# Designing a nanobody against a bacterial O-methyltransferase

The target is a bacterial O-methyltransferase: MARYDGKLLFKLIVDNNYKNAVEIGTSTGHSGIWIAWALSKTGGKLITFEIDERRYRQALENFKAAGLSDYVEARLGNARELVPKLKGEYDFVFSDADKNWYTNYFKVMAPKLKIGGCFTAHNISKHGGYYGTGEFLHYVESLPNFKTSVDDGGGGVSISYKTAKP

The starting nanobody, numbered sequentially along its chain rather than by an antibody scheme: QVQLVETGGGLVQPGGSLKLSCAASGSIDSIRYAGWYRQAPGKQRELVATMIGGILLESEDSVKGRFTISRDNAKNTVYLQMNSLKPEDTAVYYCNADFVRRSVLYYWGQGTQVTVSS

Computed backbone of the complex, before any changes:
Amino acid sequence: MARYDGKLLFKLIVDNNYKNAVEIGTSTGHSGIWIAWALSKTGGKLITFEIDERRYRQALENFKAAGLSDYVEARLGNARELVPKLKGEYDFVFSDADKNWYTNYFKVMAPKLKIGGCFTAHNISKHGGYYGTGEFLHYVESLPNFKTSVDDGGGGVSISYKTAKP
Amino acid sequence: QVQLVETGGGLVQPGGSLKLSCAASGSIDSIRYAGWYRQAPGKQRELVATMIGGILLESEDSVKGRFTISRDNAKNTVYLQMNSLKPEDTAVYYCNADFVRRSVLYYWGQGTQVTVSS
């Protein structure tokens, strides 16, 4: 992940005082460190999902080395199965795994987002996308209750703020 | 009550080395995020190198391979080892940190002058 994108996620969380975050795709924890560090400023917590056990274990080590374990609940498993089972309300989502499923993850998480919360997705391009990311961007831009923009300063991040109930 | 104190600055010839230290005082709380920033005359403050816990977060391209950020948790101290110094490294160097338990606040030191001149 480009350092620009990590700073972007950090700033989104701190500036909006987000507290209940979800990350889809922990990998080795690089984005999760930026998110969890921001949450340490707001007093929040991150739930993050990783399917690969080696990456999951490396992420746990990296969160511990960063002194951020208290702000992260990492879960090993298939996000397609686990994310729909999430209960409660959230204010920040970062989708960075399984790009064919960004629209599905959005549809599951959007009802669980607070008004003023946001859904973010990595590797989004305005001119077409990786493996269905163009479909995702078109879908979220069509919604009257979300305001979507794309920040191209790094690897491309879409930012969809929830502005109203459906 | 918590103070960050930078030491180790000074006058050095081009090609020389300095090691900056940033010690946290007035708290038993541990440094979590730490960074070195610098400000040259007439310029904006810029990031040099940052770390969180034991993990390097960022390092400015112009100092890669020459400057190394590190920490000593027992002394609650962060370091910047500066090698192969150049005149363009002349600046006031500032330490910036947050803490594990007092994570809401950022703290800045007063800075230490580094001058690279023949």
């Amino acid at each position: 992940m480009a350092r620009y994108d990590g700073k972007l996620l950090f700033k989104l969380i701190v500036d909006n005082n987000y507290k209940n975050a979800v990350e889809i795709g922990t990998s080795t924890g690089h984005s999760g460190i930026w998110i969890a560090w921001a949450l340490s400023k707001t007093g929040g917590k991150l739930i993050t999902f990783e399917i690969d056990e080696r990456r999951y274990r490396q992420a746990l080590e990296n969160f511990k080395a960063a002194g951020l374990s208290d702000y992260v609940e990492a879960r090993l498993g298939n996000a397609r199965e686990l994310v729909p089972k999430l209960k409660g309300e959230y204010d920040f989502v970062f989708s960075d795994a399984d790009k064919n499923w960004y629209t599905n993850y959005f549809k599951v998480m959007a009802p669980k987002l607070k008004i003023g919360g946001c859904f973010t997705a990595h590797n989004i391009s305005k001119h077409g996308g990786y493996y269905g990311t163009g479909e995702f961007l078109h879908y979220v831009e069509s919604l009257p209750n979300f305001k979507t923009s794309v920040d191209d300063g790094g690897g491309g991040v879409s930012i969809s703020y929830k502005t109203a109930k459906p | 009550q918590v103070q960050l104190v930078e030491t180790g600055g000074g006058l050095v010839q081009p090609g020389g080395s300095l090691k900056l230290s940033c010690a946290a005082s007035g708290s038993i709380d541990s440094i979590r995020y730490a960074g070195w920033y610098r400000q040259a005359p007439g310029k904006q403050r810029e990031l040099v190198a940052t770390m969180i816990g034991g993990i390097l977060l960022e390092s400015e391209d112009s100092v890669k391979g020459r400057f190394t950020i590190s920490r000593d948790n027992a002394k609650n101290t962060v370091y910047l080892q500066m090698n192969s110094l150049k005149p363009e490294d002349t600046a006031v160097y500032y330490c910036n940190a947050d803490f594990v338990r007092r994570s809401v606040l950022y703290y800045w030191g007063q800075g230490t002058q580094v001058t690279v001149s023949s």

All structures and binding effects described here were computed from models of the interface, not measured.

## Round 1: D98E

In the binder's CDR3, D98 hydrogen-bonded to target W37 and lay against target K41, forming a salt bridge with it. Under D98E, predicted binding was worse than for the starting design, which remained the current lead.

E98 kept the hydrogen bond and salt bridge but no longer rested against K41. Binder R32 switched its hydrogen bond from target S40 to the backbone of target G67, and binder I52 lost target L68. The extra methylene probably preserved the charge pairing at the expense of the surrounding fit.

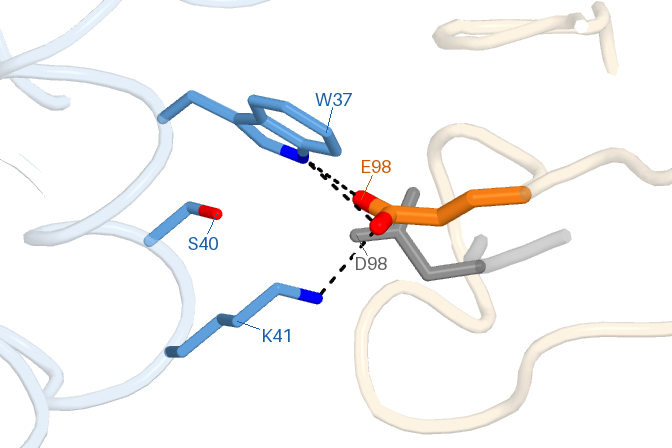
D98E beside target W37, S40 and K41, with the old side chain in gray, the new one in orange and target residues in blue. Throughout, dashed lines are the polar contacts of just the one model drawn; the discussion ignores those that don't recur across predictions.

## Round 2: G53I

Binder G53, in CDR2, only grazed target A65 and A66. With G53I in place, binding was predicted to be far weaker than for the current lead.

The variant could not be placed reliably on the target. A bulky, branched side chain may have found no room here, or the loop may have needed glycine's backbone freedom.

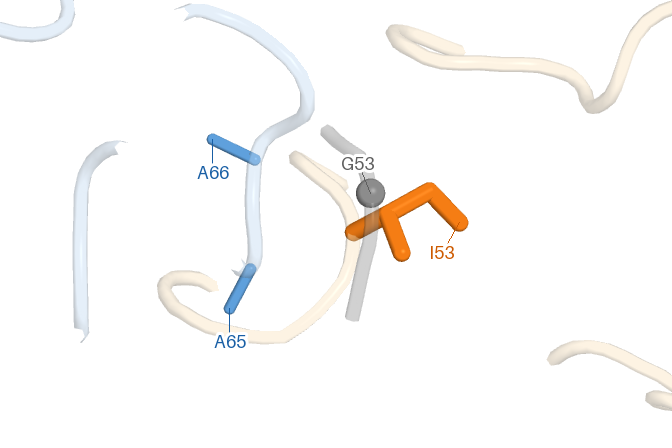
G53I beside target A65 and A66.

## Round 3: S103P

In CDR3, binder S103 hydrogen-bonded to the backbone of target S40, while its own backbone bonded to target K41. With S103P, the binder was expected to grip the target about as well as before, and the lead did not change.

P103 made no lasting contact, and binder I52 lost target L68. The serine's bonds apparently contributed little, perhaps because water can satisfy exposed polar groups equally well.

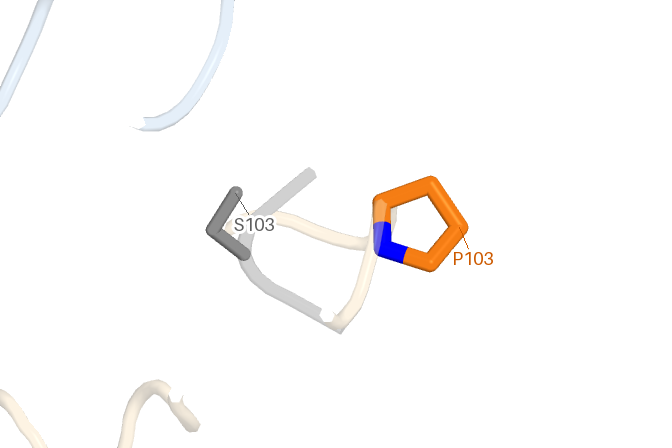
S103P, with the old binder laid onto the new pose and no target residue close enough to draw.

## Round 4: I52V

Binder I52, in CDR2, sat against a hydrophobic patch formed by target W37, A66 and L68. When I52V was applied, modelled binding weakened sharply.

No dependable binding arrangement emerged. Valine is only one carbon smaller, which suggests that isoleucine's full reach was needed to fill the patch.

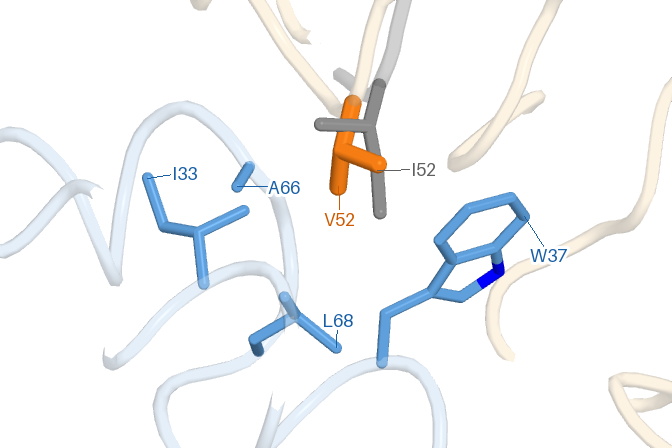
I52V among target I33, W37, A66 and L68.

## Round 5: R32F

In CDR1, binder R32 hydrogen-bonded to target S40, leaned on target L68 and lay near the like charge of target K41. Under R32F, predicted binding was far worse.

The variant's position on the target was uncertain. Phenylalanine removed the possible charge repulsion, but a rigid ring with no hydrogen-bond donor was probably a poor substitute for arginine's flexible stem and polar tip.

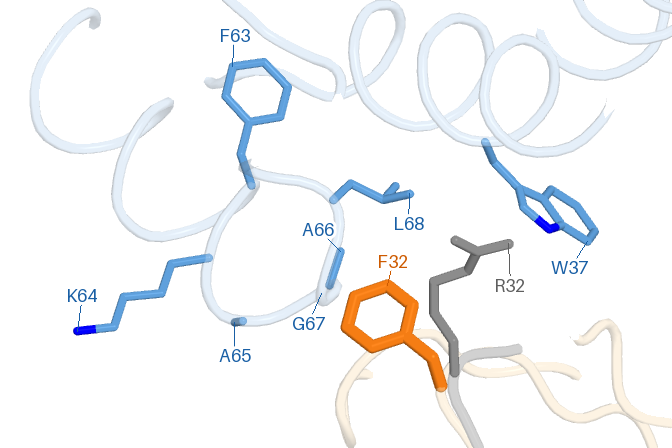
R32F, laid onto the earlier design's pose, near target W37 and the stretch from F63 to L68.

## Round 6: D98N

This mutation removed the charge from binder D98, the partner of target W37 and K41. With D98N in place, computed binding was much weaker than for the current lead.

The model gave no trustworthy complex. Asparagine is nearly the same size as aspartate and can still hydrogen-bond, so the lost salt bridge with K41 was the likely cause.

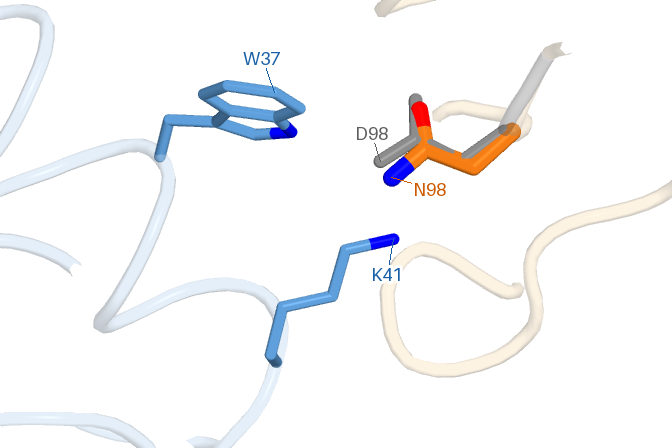
D98N, laid onto the earlier design's pose, beside target W37 and K41.

## Round 7: R32K

Here the positive charge was kept at binder R32, which had touched target S40 and L68. With R32K, the binder was predicted to grip the target less well.

K32 hydrogen-bonded to the backbone of target G67 and lost both original contacts. Binder I55 gained target A66 and binder Y106 gained target W37, without making up the difference. Charge alone seemed insufficient, and arginine's broad, flat guanidinium group may have suited the site better.

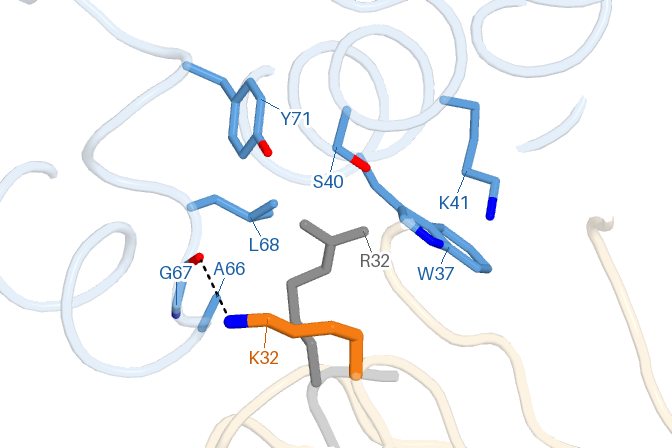
R32K with nearby target residues, including W37, S40, K41, G67 and L68.

## Round 8: Y106G

Binder Y106, in CDR3, rested against target K41. When Y106G was applied, the predicted hold on the target weakened greatly.

The binder found no well-defined placement. Removing the ring presumably took away a packing surface, and glycine may also have loosened the loop.

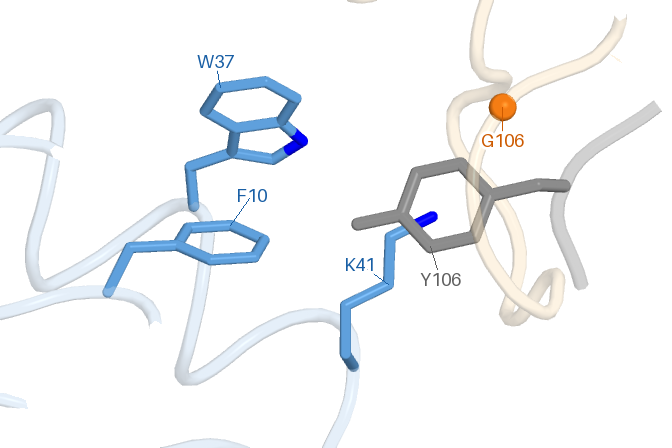
Y106G near target F10, W37 and K41.

## Round 9: V104A

Binder V104, also in CDR3, made only glancing contact with target S40 and K41. Under V104A, predicted binding was essentially unaffected, and the mutation was not carried forward.

A104 still brushed K41. The valine's methyl groups probably buried too little surface to matter.

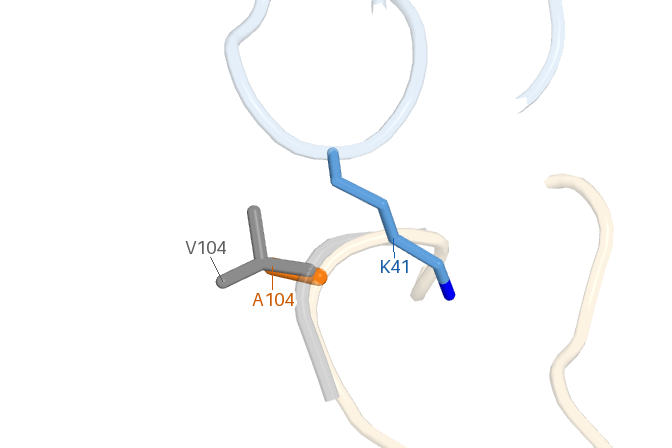
V104A beside target K41.

## Round 10: Y33V

In CDR1, binder Y33 lay against target W37. With Y33V in place, modelled binding was far weaker than for the current lead.

No reliable complex was obtained. Valine is hydrophobic, but it was probably too short to replace a broad aromatic face against the tryptophan.

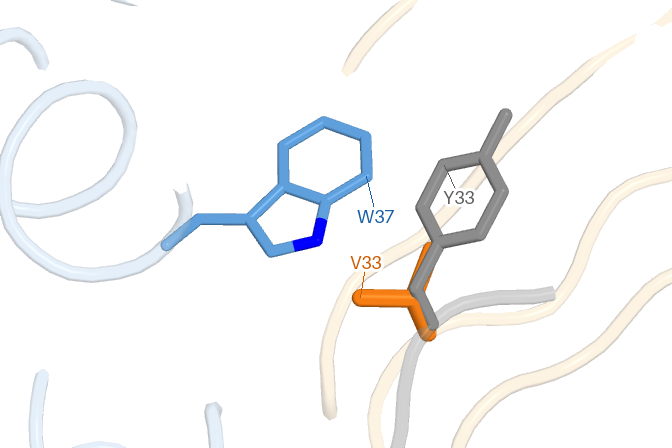
Y33V beside target W37.

## Round 11: D98Y

An aromatic ring replaced binder D98, which had bonded to target W37 and K41. With D98Y, the binder was expected to grip the target far worse.

Its binding position was unresolved. Tyrosine could not form the salt bridge and may also have crowded the site. Taken together, the substitutions here pointed to a need for a short, negatively charged side chain.

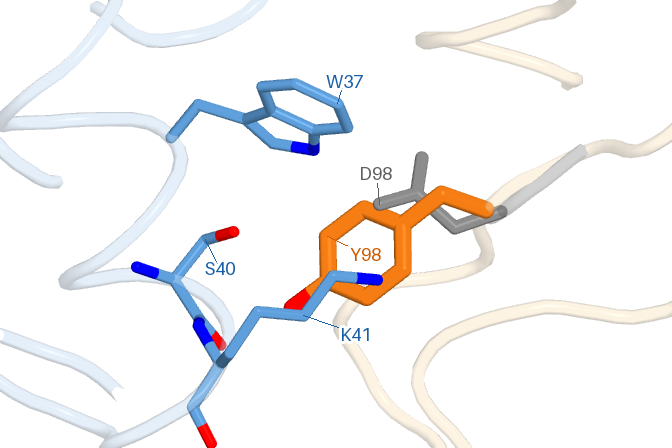
D98Y, laid onto the earlier design's pose, near target W37, S40 and K41.

## Round 12: S59G

Binder S59, in CDR2, only skimmed target R3. When S59G was applied, predicted binding fell steeply.

The model could not settle on a bound arrangement, which so faint a contact does not explain. Added backbone flexibility next to binder E58, which formed salt bridges with target R3 and K7, was one possibility.

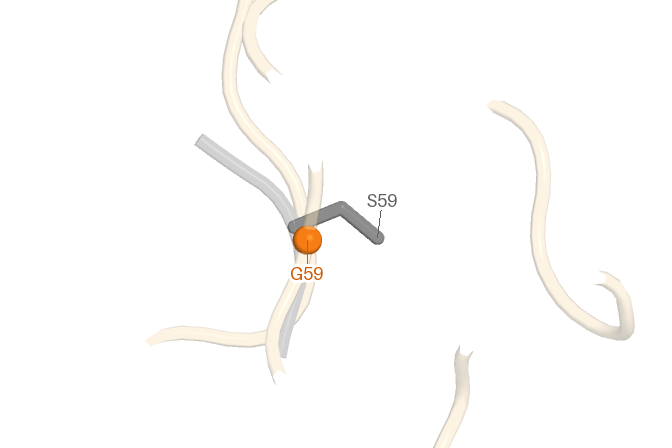
S59G, laid onto the earlier design's pose, with no target residue close enough to draw.

## Round 13: Y33R

This mutation put a long, charged side chain where binder Y33 met target W37. Under Y33R, computed binding was much worse.

The variant lacked a credible placement. Arginine can stack on tryptophan through a cation–π interaction, but here it apparently could not stand in for the more rigid, less polar ring.

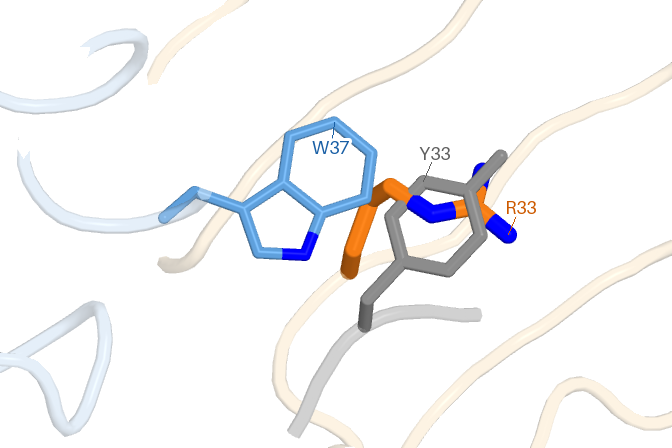
Y33R beside target W37.

## Round 14: R32M

A flexible, uncharged side chain replaced binder R32, the contact for target S40 and L68. With R32M in place, binding was predicted to be weaker than for the current lead.

M32 settled against target W37, and the binder shifted. Binder Y33 gained target R3 and W34, while binder I52 traded target A66 and L68 for W34. Binder E58 lost its salt bridge with R3. All the replacements for R32 thus fared worse, suggesting that its combination of packing and hydrogen bonding helped position the binder.

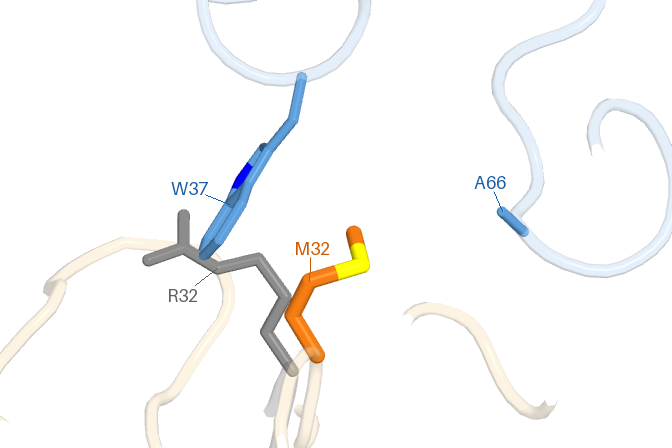
R32M near target W37 and A66, with the old binder laid onto the new pose.

## Round 15: L57I

In CDR2, binder L57 nestled against target W34 and W37. With L57I, the binder's modelled grip was far poorer.

No convincing bound structure resulted. The two side chains are isomers, so shape was the likely problem: isoleucine branches closer to the backbone and may have fitted the tryptophans badly.

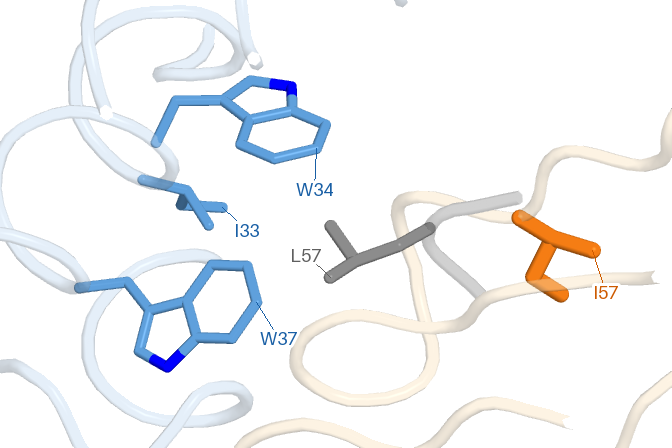
L57I beside target I33, W34 and W37.

## Round 16: Y106F

This mutation removed only the hydroxyl from binder Y106, which had rested on target K41. When Y106F was applied, predicted binding strengthened, and the variant became the current lead.

F106 lay against target W37 instead, and the backbone of binder F99 gained a hydrogen bond to K41. Contact with target A66 passed from binder I52 to binder I55. Alongside the glycine result, this suggested that the ring was the useful part, and that it sat better by the tryptophan without its polar tip.

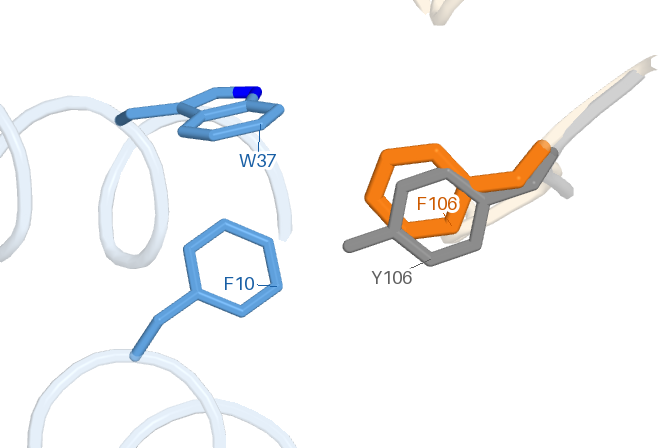
Y106F near target F10 and W37, with the old binder laid onto the new pose.

## Round 17: Y33N

In the lead carrying Y106F, binder Y33 still lay against target W37. Under Y33N, predicted binding was far worse, so the lead was retained.

The variant could not be positioned with any certainty. A small polar side chain fared like the hydrophobic and charged ones before it, supporting the inference that this position needed an aromatic face.

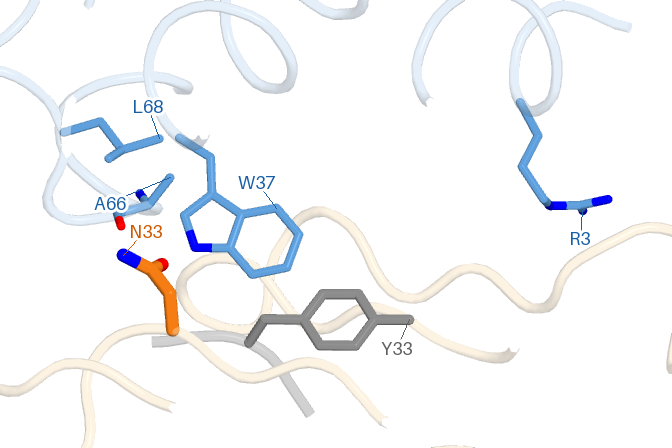
Y33N near target R3, W37, A66 and L68.

## Round 18: G54A

In CDR2, binder G54 formed a backbone-to-backbone hydrogen bond with target A65. With G54A in place, computed binding was stronger than for the current lead, and the mutation was kept alongside Y106F.

A54 made the same hydrogen bond, so its contacts do not explain the gain. The methyl group may have restrained the loop in a shape suited to binding.

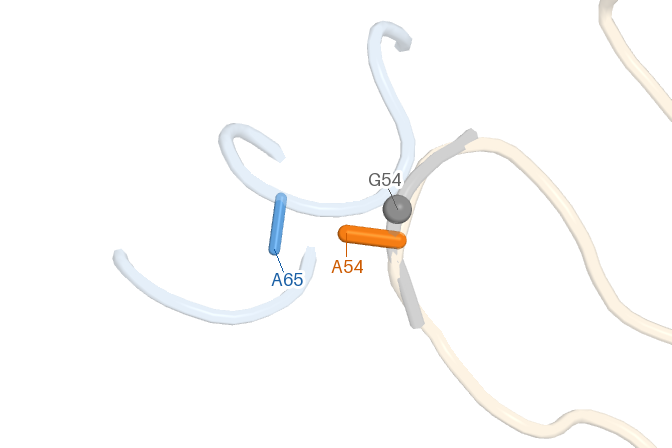
G54A beside target A65.

## The resulting design

The best design overall carried G54A/Y106F. It was predicted to bind far better than the starting nanobody, and its interface was modelled with confidence.

Its sequence: QVQLVETGGGLVQPGGSLKLSCAASGSIDSIRYAGWYRQAPGKQRELVATMIGAILLESEDSVKGRFTISRDNAKNTVYLQMNSLKPEDTAVYYCNADFVRRSVLFYWGQGTQVTVSS

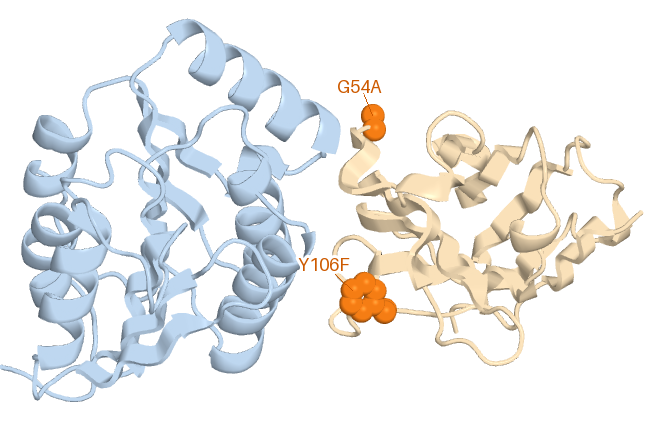
The whole final complex, with the target in pale blue, the binder in pale orange and the side chains at G54A/Y106F as orange spheres.

## What this target wants from a binder

The predictions favored close packing around target W37, on a mostly helical surface. In the final model, binder R32, Y33, I52, D98 and F106 all surrounded this tryptophan. The preferred side chains were tyrosine at binder position 33, phenylalanine at 106 and isoleucine at 52, which also reached target I33 and L68. Leucine was favored at binder position 57, against target W34.

Among polar contacts, the predictions favored aspartate at binder position 98, bonded to target W37 and K41, and arginine at 32, bonded to target S40. Alanine was preferred to glycine at binder position 54, with its backbone bonded to target A65. Binder I55, E58, F99, R102 and L105 completed the interface but were not varied.

The predictions argued against losing the charge at binder position 98, removing the rings at 33 or 106, adding bulk at 53 or placing glycine at 59. Even conservative swaps at 32, 52, 57 and 98 were unfavorable. Binder positions 103 and 104 tolerated the mutations tried, without a predicted gain.